# Mutations in a nanobody designed against a FlbD family protein

The starting design was a 126-residue nanobody (VHH) modelled against a flagellar FlbD family protein from Actinomycetes, with its CDR3 running alongside a target strand and its other loops resting on a helix.

Target sequence: MITVTRRNGTAFALNPDLIERVEATPDTVITLVSGTKYVVAETVQQIVDEVCQFRAAVLVATSAPSPEPARRSRLHSVSNPEK

Starting design: EVQLVESGGGLVQPGGSLRLSCAASGRTSSIVIMAWYRQAPGKGRELVAGILSSGNTFYADSVKGRFTISRDNAKNTLYLQMNSLRPEDTAVYYCVAETLEFRGGTVIIGESKYYWGQGTLVTVSS

The predicted pose of the binder on its target:
């Protein structure tokens, strides 16, 4: 989950796996894969930084000595990278 | 498109040190995460360390305190300094870059792409 802030100042948690795109028009708009849109106070770059921090945390958590989660395969299921 | 070329692998004795390099070229401005993965014989690939475009670093527990990731932005080069090497560090080490599509003021989060280098072999043996 990442934390984002509506323009009215209200914060909420968002699953970054649901985000399709982020754009400035001139406000920052997060569009989910469902088509749902949120206007947020953060910049496009701030949202990207939060998404990347979340992805890094997931990578570290799945590399712990405990058994490998099966669903990690989508990040590393490319036995070789696309292209 | 991003190209990644690793170098610096070789044979080293236990307790020794080695520095891996990964030169990135192409659309390097779209890179948001760079990381090192490794694959030991007969095992799957595992995370070693990574660095965000923001400069934040992260490490697998098995290498914390022994390995240091860094990058030289002027050369678009990622480094892995490996100290106190052990036989279990023997693996092919891969450089990986995650990119996002930037189109003017729009970033496409849902279609990230991954680029892998060819790998460089590290052997830790007496």
């Amino acid at each position: 989950m990442i934390t984002v802030t509506r323009r009215n100042g209200t914060a909420f948690a968002l699953n970054p796996d649901l985000i399709e795109r982020v754009e400035a028009t001139p406000d920052t708009v997060i569009t989910l894969v469902s088509g749902t849109k949120y206007v947020v106070a953060e910049t496009v770059q701030q949202i990207v930084d939060e998404v990347c921090q979340f992805r890094a945390a997931v990578l570290v958590a799945t590399s712990a000595p405990s058994p490998e989660p099966a669903r990690r395969s989508r990040l590393h299921s490319v036995s070789n990278p696309e292209k | 498109e991003v190209q990644l070329v690793e170098s610096g692998g070789g044979l080293v004795q236990p307790g020794g040190s080695l520095r891996l390099s990964c030169a990135a070229s192409g659309r390097t401005s779209s890179i948001v995460i760079m990381a090192w993965y490794r694959q030991a014989p007969g095992k799957g690939r595992e995370l070693v360390a990574g660095i965000l475009s923001s400069g934040n670093t992260f490490y697998a527990d098995s290498v914390k305190g022994r390995f240091t990731i860094s990058r030289d932005n002027a050369k678009n080069t990622l480094y892995l300094q490996m100290n106190s090497l052990r036989p279990e560090d023997t693996a092919v080490y891969y450089c990986v870059a995650e990119t996002l599509e930037f189109r003017g003021g729009t970033v496409i989060i849902g279609e990230s792409k991954y680029y892998w280098g060819q790998g460089t072999l590290v052997t830790v043996s007496s």

Residues are numbered sequentially along each chain, not by an antibody scheme. In CDR3, Gly105, Val107, Ile109 and Gly110 formed backbone hydrogen bonds with the target segment from Glu20 to Ala24. Along the helix, binder Val32, Ile33 and Leu52 gathered around target Cys52, binder Glu98 paired with target Arg55, and binder Leu47 and Phe58 covered target Leu59 and Val60.

All structures and outcomes here came from computational prediction, and none was measured in an experiment. Each design was built on, and compared with, the best one so far, called the template.

## Y114F

Tyr114 in CDR3, which had no steady contact with the target, lost its hydroxyl. Predicted binding was essentially unchanged, and the template was kept. Phe114 only grazed target Ser77, suggesting that neither ring contributed much.

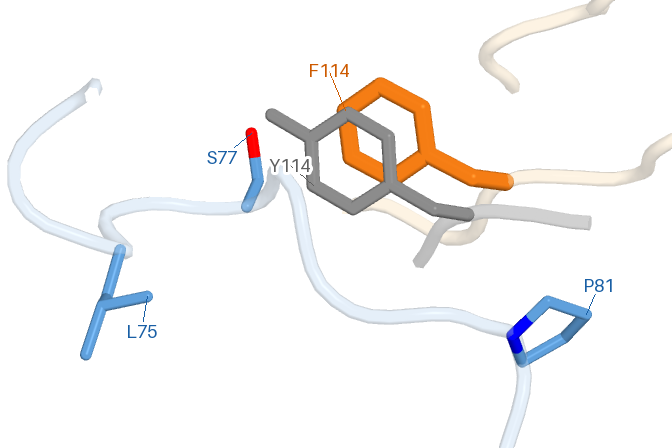
Y114F is shown near target Leu75, Ser77 and Pro81, with the old side chain gray, the new one orange and target residues blue. These views use one predicted model apiece and draw its polar contacts as dashes; some don't hold up in repeat predictions, and the text doesn't count them.

## V107T

Threonine replaced CDR3 Val107, which packed against target Val44 and Val48 and bonded to the backbone of target Val22. The result was a poorer predicted binder. Thr107 kept the backbone bond and the Val48 contact but lost Val44, and the pose shifted. Threonine resembles valine in shape, so the likely cost was placing a hydroxyl against a nonpolar patch.

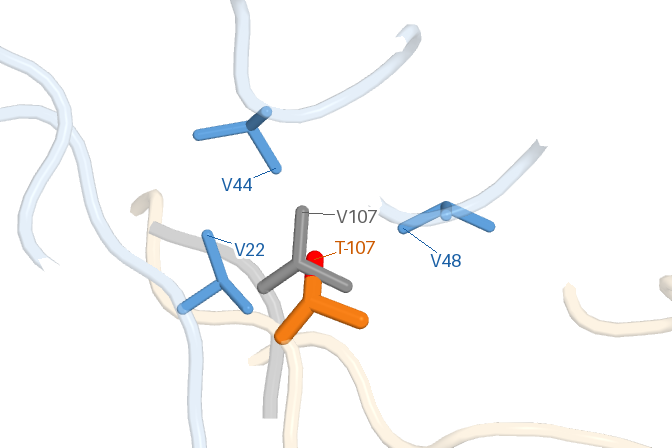
V107T is shown with target Val22, Val44 and Val48.

## K113R

Lys113, a CDR3 residue without a lasting target contact, became arginine. This design was on a par with the template. Arg113 did not engage the target either, as might be expected of a charge-preserving swap outside the interface.

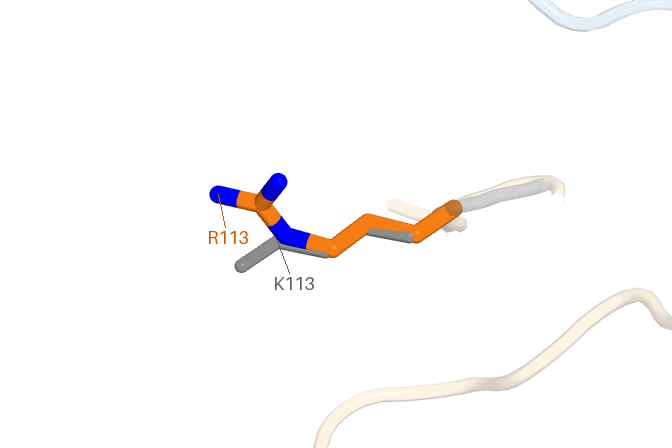
K113R is shown with the old binder laid onto the new pose and no target residue close enough to draw.

## Y114E

The unengaged Tyr114 of CDR3 was next changed to glutamate. This produced a better predicted binder, which became the template. Glu114 formed a salt bridge with target Arg55, already the partner of binder Glu98. Since phenylalanine had made no difference here, the gain probably came from the negative charge and not from removing the hydroxyl.

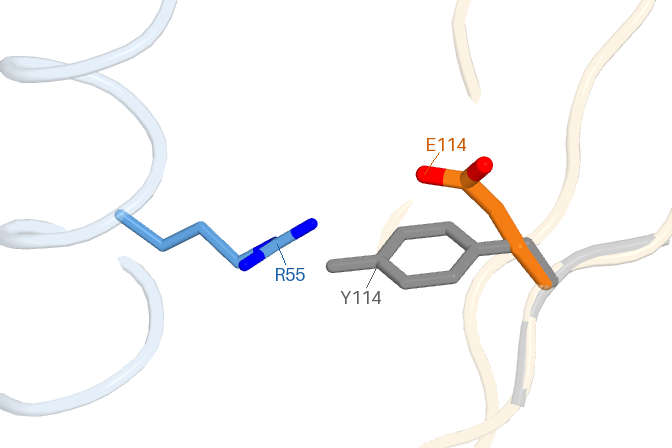
Y114E is shown beside target Arg55, with the old binder laid onto the new pose.

## S54N and L100F

Two mutations came together: Ser54 in CDR2, which brushed target Asp49, became asparagine, and Leu100 in CDR3, which just reached target Val48, became phenylalanine. The design was a better predicted binder, and both were carried forward.

Asn54 still only brushed Asp49, whereas Phe100 packed against target Val48, Val51, Cys52 and Arg55. Binder Ile109 traded target Val22 for Val51, and binder Ser112 gained a hydrogen bond to Arg55. Fuller coverage of the helix by the ring is the likeliest explanation, although neither mutation was tested alone.

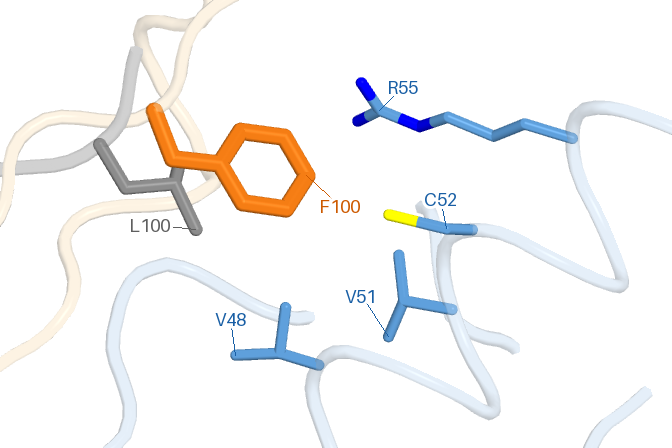
L100F is shown with target Val48, Val51, Cys52 and Arg55.

## E111K

The charge of CDR3 Glu111, which had no stable partner on the target, was reversed. The design was neither a better nor a poorer predicted binder, so glutamate stayed. Lys111 also found no partner, which may be why its charge mattered little.

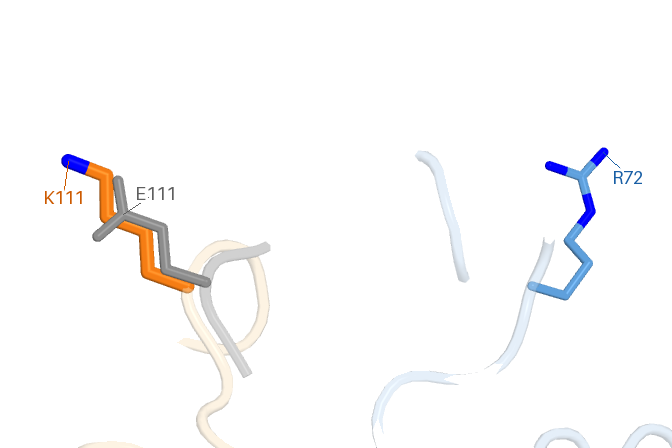
E111K is shown near target Arg72.

## T106L

Leucine replaced CDR3 Thr106, which lay against target Arg21 and Glu23 and hydrogen-bonded to the latter. Predicted binding held level, and the template stood. Leu106 touched both residues without the hydrogen bond, while binder Ile108 lost its contact with Arg21. Either these interactions were worth little or the larger side chain made up for them.

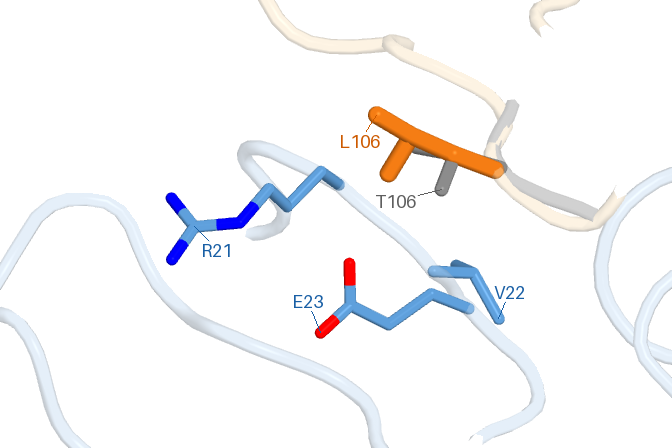
T106L is shown with target Arg21, Val22 and Glu23.

## N54E

Asn54 in CDR2, in light contact with target Asp49, was changed to glutamate. The outcome was a comparable predicted binder, and asparagine was retained. Glu54 hydrogen-bonded to target Gln53 but brought a negative charge close to Asp49, two effects that may have cancelled.

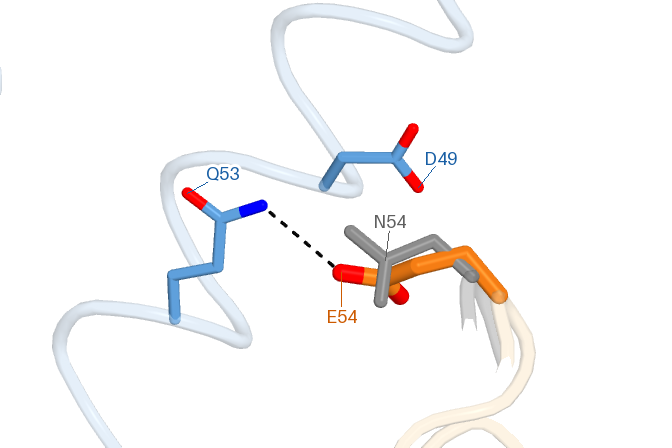
N54E is shown with target Asp49 and Gln53.

## G110Y

CDR3 Gly110, which shared a backbone hydrogen bond with target Glu20, became tyrosine. The prediction scarcely moved, and the mutation was not kept. Tyr110 preserved the bond and added packing against target Glu20 and Val33. There was evidently room for a ring, but the contacts do not explain why it brought no gain.

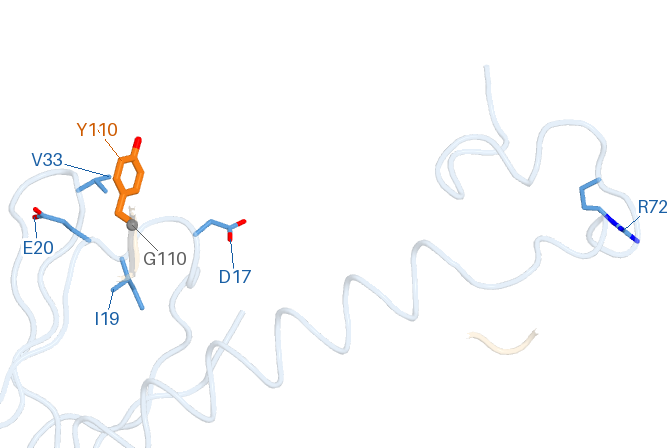
G110Y is shown with target Asp17, Ile19, Glu20, Val33 and Arg72.

## I108Y

Tyrosine took the place of CDR3 Ile108, which rested on target Arg21. A better predicted binder resulted and was adopted as the template. Tyr108 rested on the same arginine, while binder Gly105 lost its backbone bond to target Ala24. An aromatic ring can stack against arginine's flat, positively charged end, which may have improved this contact enough to outweigh the loss.

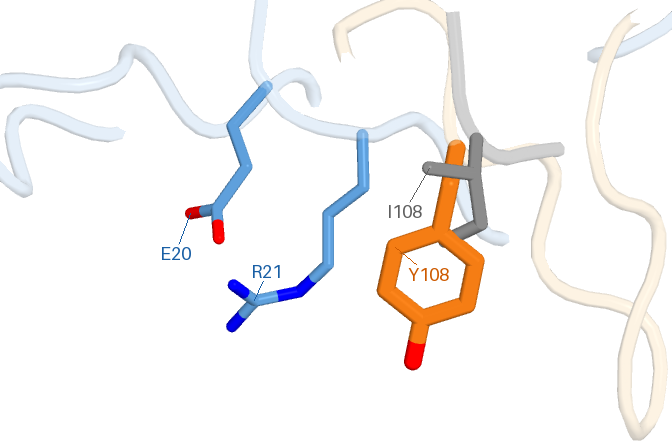
I108Y is shown with target Glu20 and Arg21.

## F58N

Phe58 in CDR2, which lay across target Ala56, Leu59 and Val60, was mutated to asparagine. This design was a far poorer predicted binder. Asn58 reached only Val60, and the nanobody shifted on the target. A small polar side chain probably could not cover this hydrophobic stretch of helix, where the ring appears to have served as an anchor.

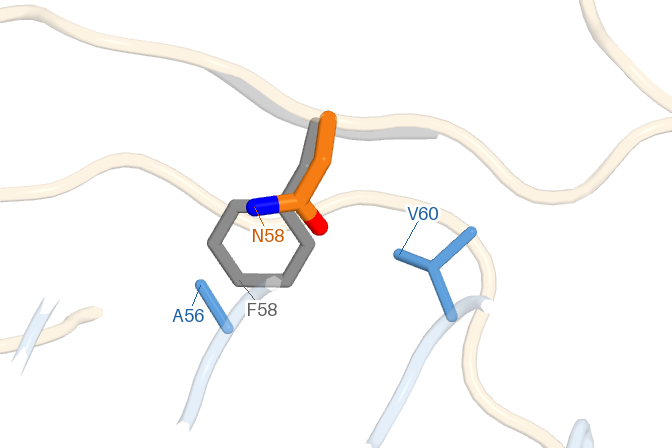
F58N is shown with target Ala56 and Val60, with the old binder laid onto the new pose.

## Y108D and G110E

Two acidic residues entered CDR3, replacing Tyr108, which packed against target Arg21, and Gly110, which bonded to the backbone of target Glu20. Together they gave a poorer predicted binder.

Asp108 only skimmed Glu20 and Arg21. Glu110 kept the backbone bond and touched target Glu20 and Val33, placing two negative charges side by side. Binder Gly105 regained its bond to target Ala24, while binder Thr106 lost its bond to target Glu23. Loss of the ring, repulsion from Glu20 or both could account for the decline.

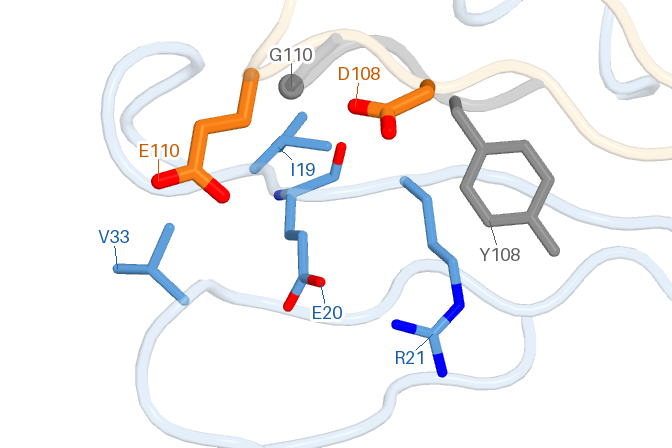
Y108D and G110E are shown with target Ile19, Glu20, Arg21 and Val33.

## S53M

Ser53 in CDR2 made no consistent target contact and was lengthened to methionine. The design matched the template as a predicted binder and did not replace it. Met53 came just within reach of target Gln45, Val48 and Asp49, probably too loosely to bury much surface.

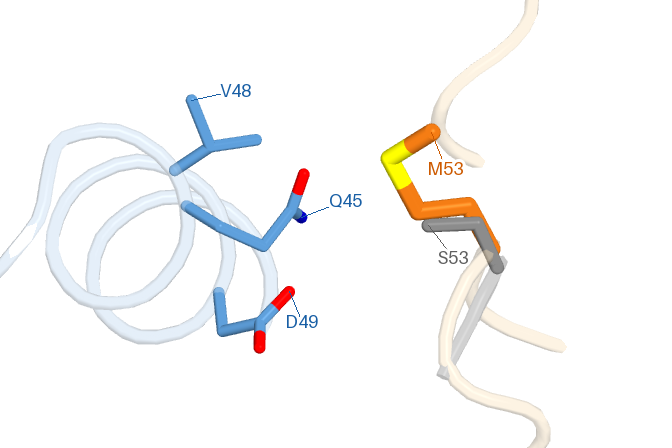
S53M is shown with target Gln45, Val48 and Asp49.

## N56S

Serine replaced CDR2 Asn56, which lightly touched target Gln53. No real change in predicted binding followed, and the template remained. Ser56 had no steady contact, suggesting that the original one had been dispensable.

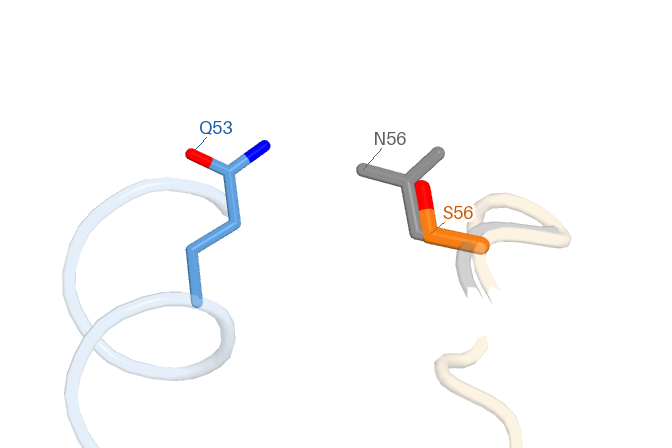
N56S is shown near target Gln53.

## E98G

Glu98 in CDR3, which packed against target Arg55 and formed a salt bridge with it, became glycine. The mutation made the nanobody a poorer predicted binder. Gly98 no longer held the target, binder Ser112 lost its bond to Arg55, and binder Ile33 came away from target Cys52. Loss of the charge pair was the likely cause, though glycine's flexibility may also have loosened the loop.

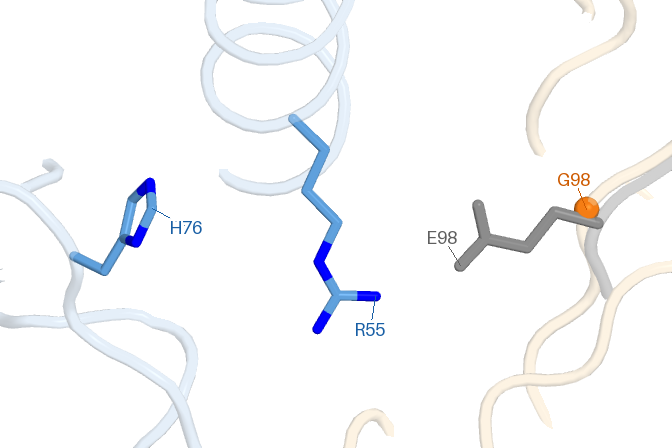
E98G is shown with target Arg55 and His76.

## V32E and S112A

CDR1 Val32, which sat against target Cys52, became glutamate, and CDR3 Ser112, which hydrogen-bonded to target Arg55, became alanine. Relative to the template, this was a poorer predicted binder.

Glu32 packed against target Val48 and Cys52, Ala112 hardly reached Arg55, and the pose moved. A charge on a nonpolar surface and a missing hydrogen bond are both plausible costs, but their shares could not be separated.

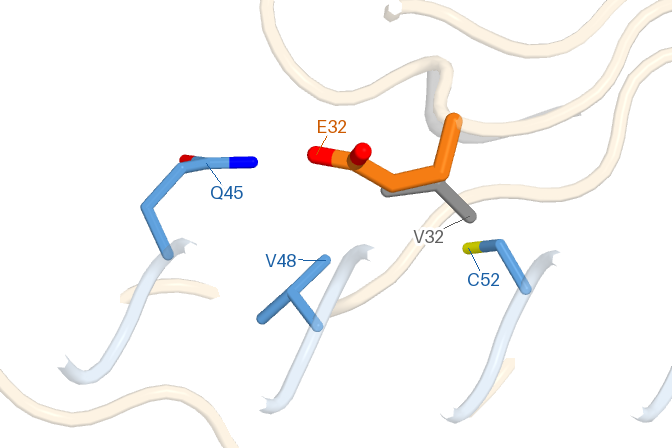
V32E is shown with target Gln45, Val48 and Cys52.

## I109H

Histidine replaced CDR3 Ile109, which packed against target Ile19 and Val51 and bonded to the backbone of target Glu20. The design came out a poorer predicted binder.

His109 kept the Ile19 and Glu20 contacts and added hydrogen bonds to the backbone of target Pro16 and Ile19, but lost Val51. The pose shifted, and binder Phe100 and Ser112 both parted from target Arg55. The new polar bonds apparently could not replace a hydrophobic link to the helix.

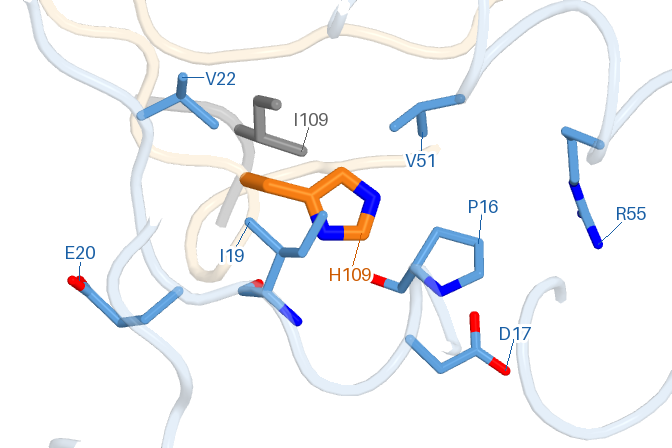
I109H is shown with target residues including Pro16, Ile19, Glu20, Val51 and Arg55.

## N56G

Asn56 in CDR2, with its marginal contact to target Gln53, was changed to glycine. The design was an equivalent predicted binder, leaving the template in place. Like serine, glycine made no steady contact, consistent with a side chain that contributed little.

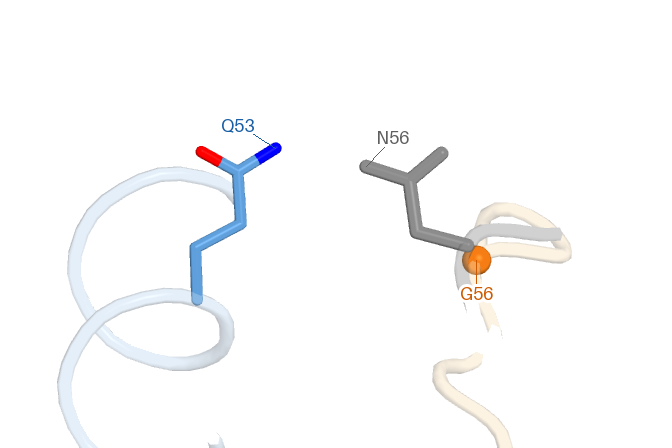
N56G is shown near target Gln53.

## The design carrying S54N, L100F, I108Y and Y114E

The best design of the series combined these four mutations. It was a far better predicted binder than the starting design, and its interface was modelled with confidence.

Final design: EVQLVESGGGLVQPGGSLRLSCAASGRTSSIVIMAWYRQAPGKGRELVAGILSNGNTFYADSVKGRFTISRDNAKNTLYLQMNSLRPEDTAVYYCVAETFEFRGGTVYIGESKEYWGQGTLVTVSS

In this model, binder Asn54 packed against target Asp49, and binder Phe100 against target Val48, Cys52 and Arg55. Binder Glu114 hydrogen-bonded to target Ser79 instead of pairing with Arg55, so its earlier salt bridge remains a tentative explanation.

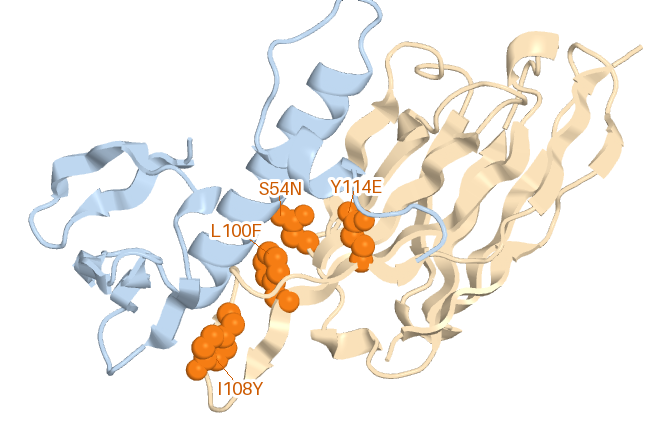
The whole final complex is shown with the target pale blue, the binder pale orange and the side chains that differ from the start as orange spheres.

## What the predictions favor against this target

The predictions favor a CDR3 that pairs its backbone with the target strand at Glu20 and Val22 while directing hydrophobic side chains, binder Val107 and Ile109, toward the helix. Between them, at binder position 108, tyrosine suited target Arg21 better than isoleucine did.

On the helix, they favor a large hydrophobic residue at binder position 58, where replacing phenylalanine caused the steepest decline. Acidic residues were preferred at binder positions 98 and 114, the former paired with target Arg55. An aromatic ring at binder position 100, a nonpolar residue at 32 and a hydrogen-bonding one at 112 also appear useful, though that evidence came only from paired mutations.

Binder positions 53, 54, 56, 106, 110, 111 and 113 tolerated the single substitutions tried, without predicted gain. The changes to avoid are polar residues at binder positions 58, 107 and 109, removal of the acid at 98 and, less certainly, added negative charge beside target Glu20 or Cys52.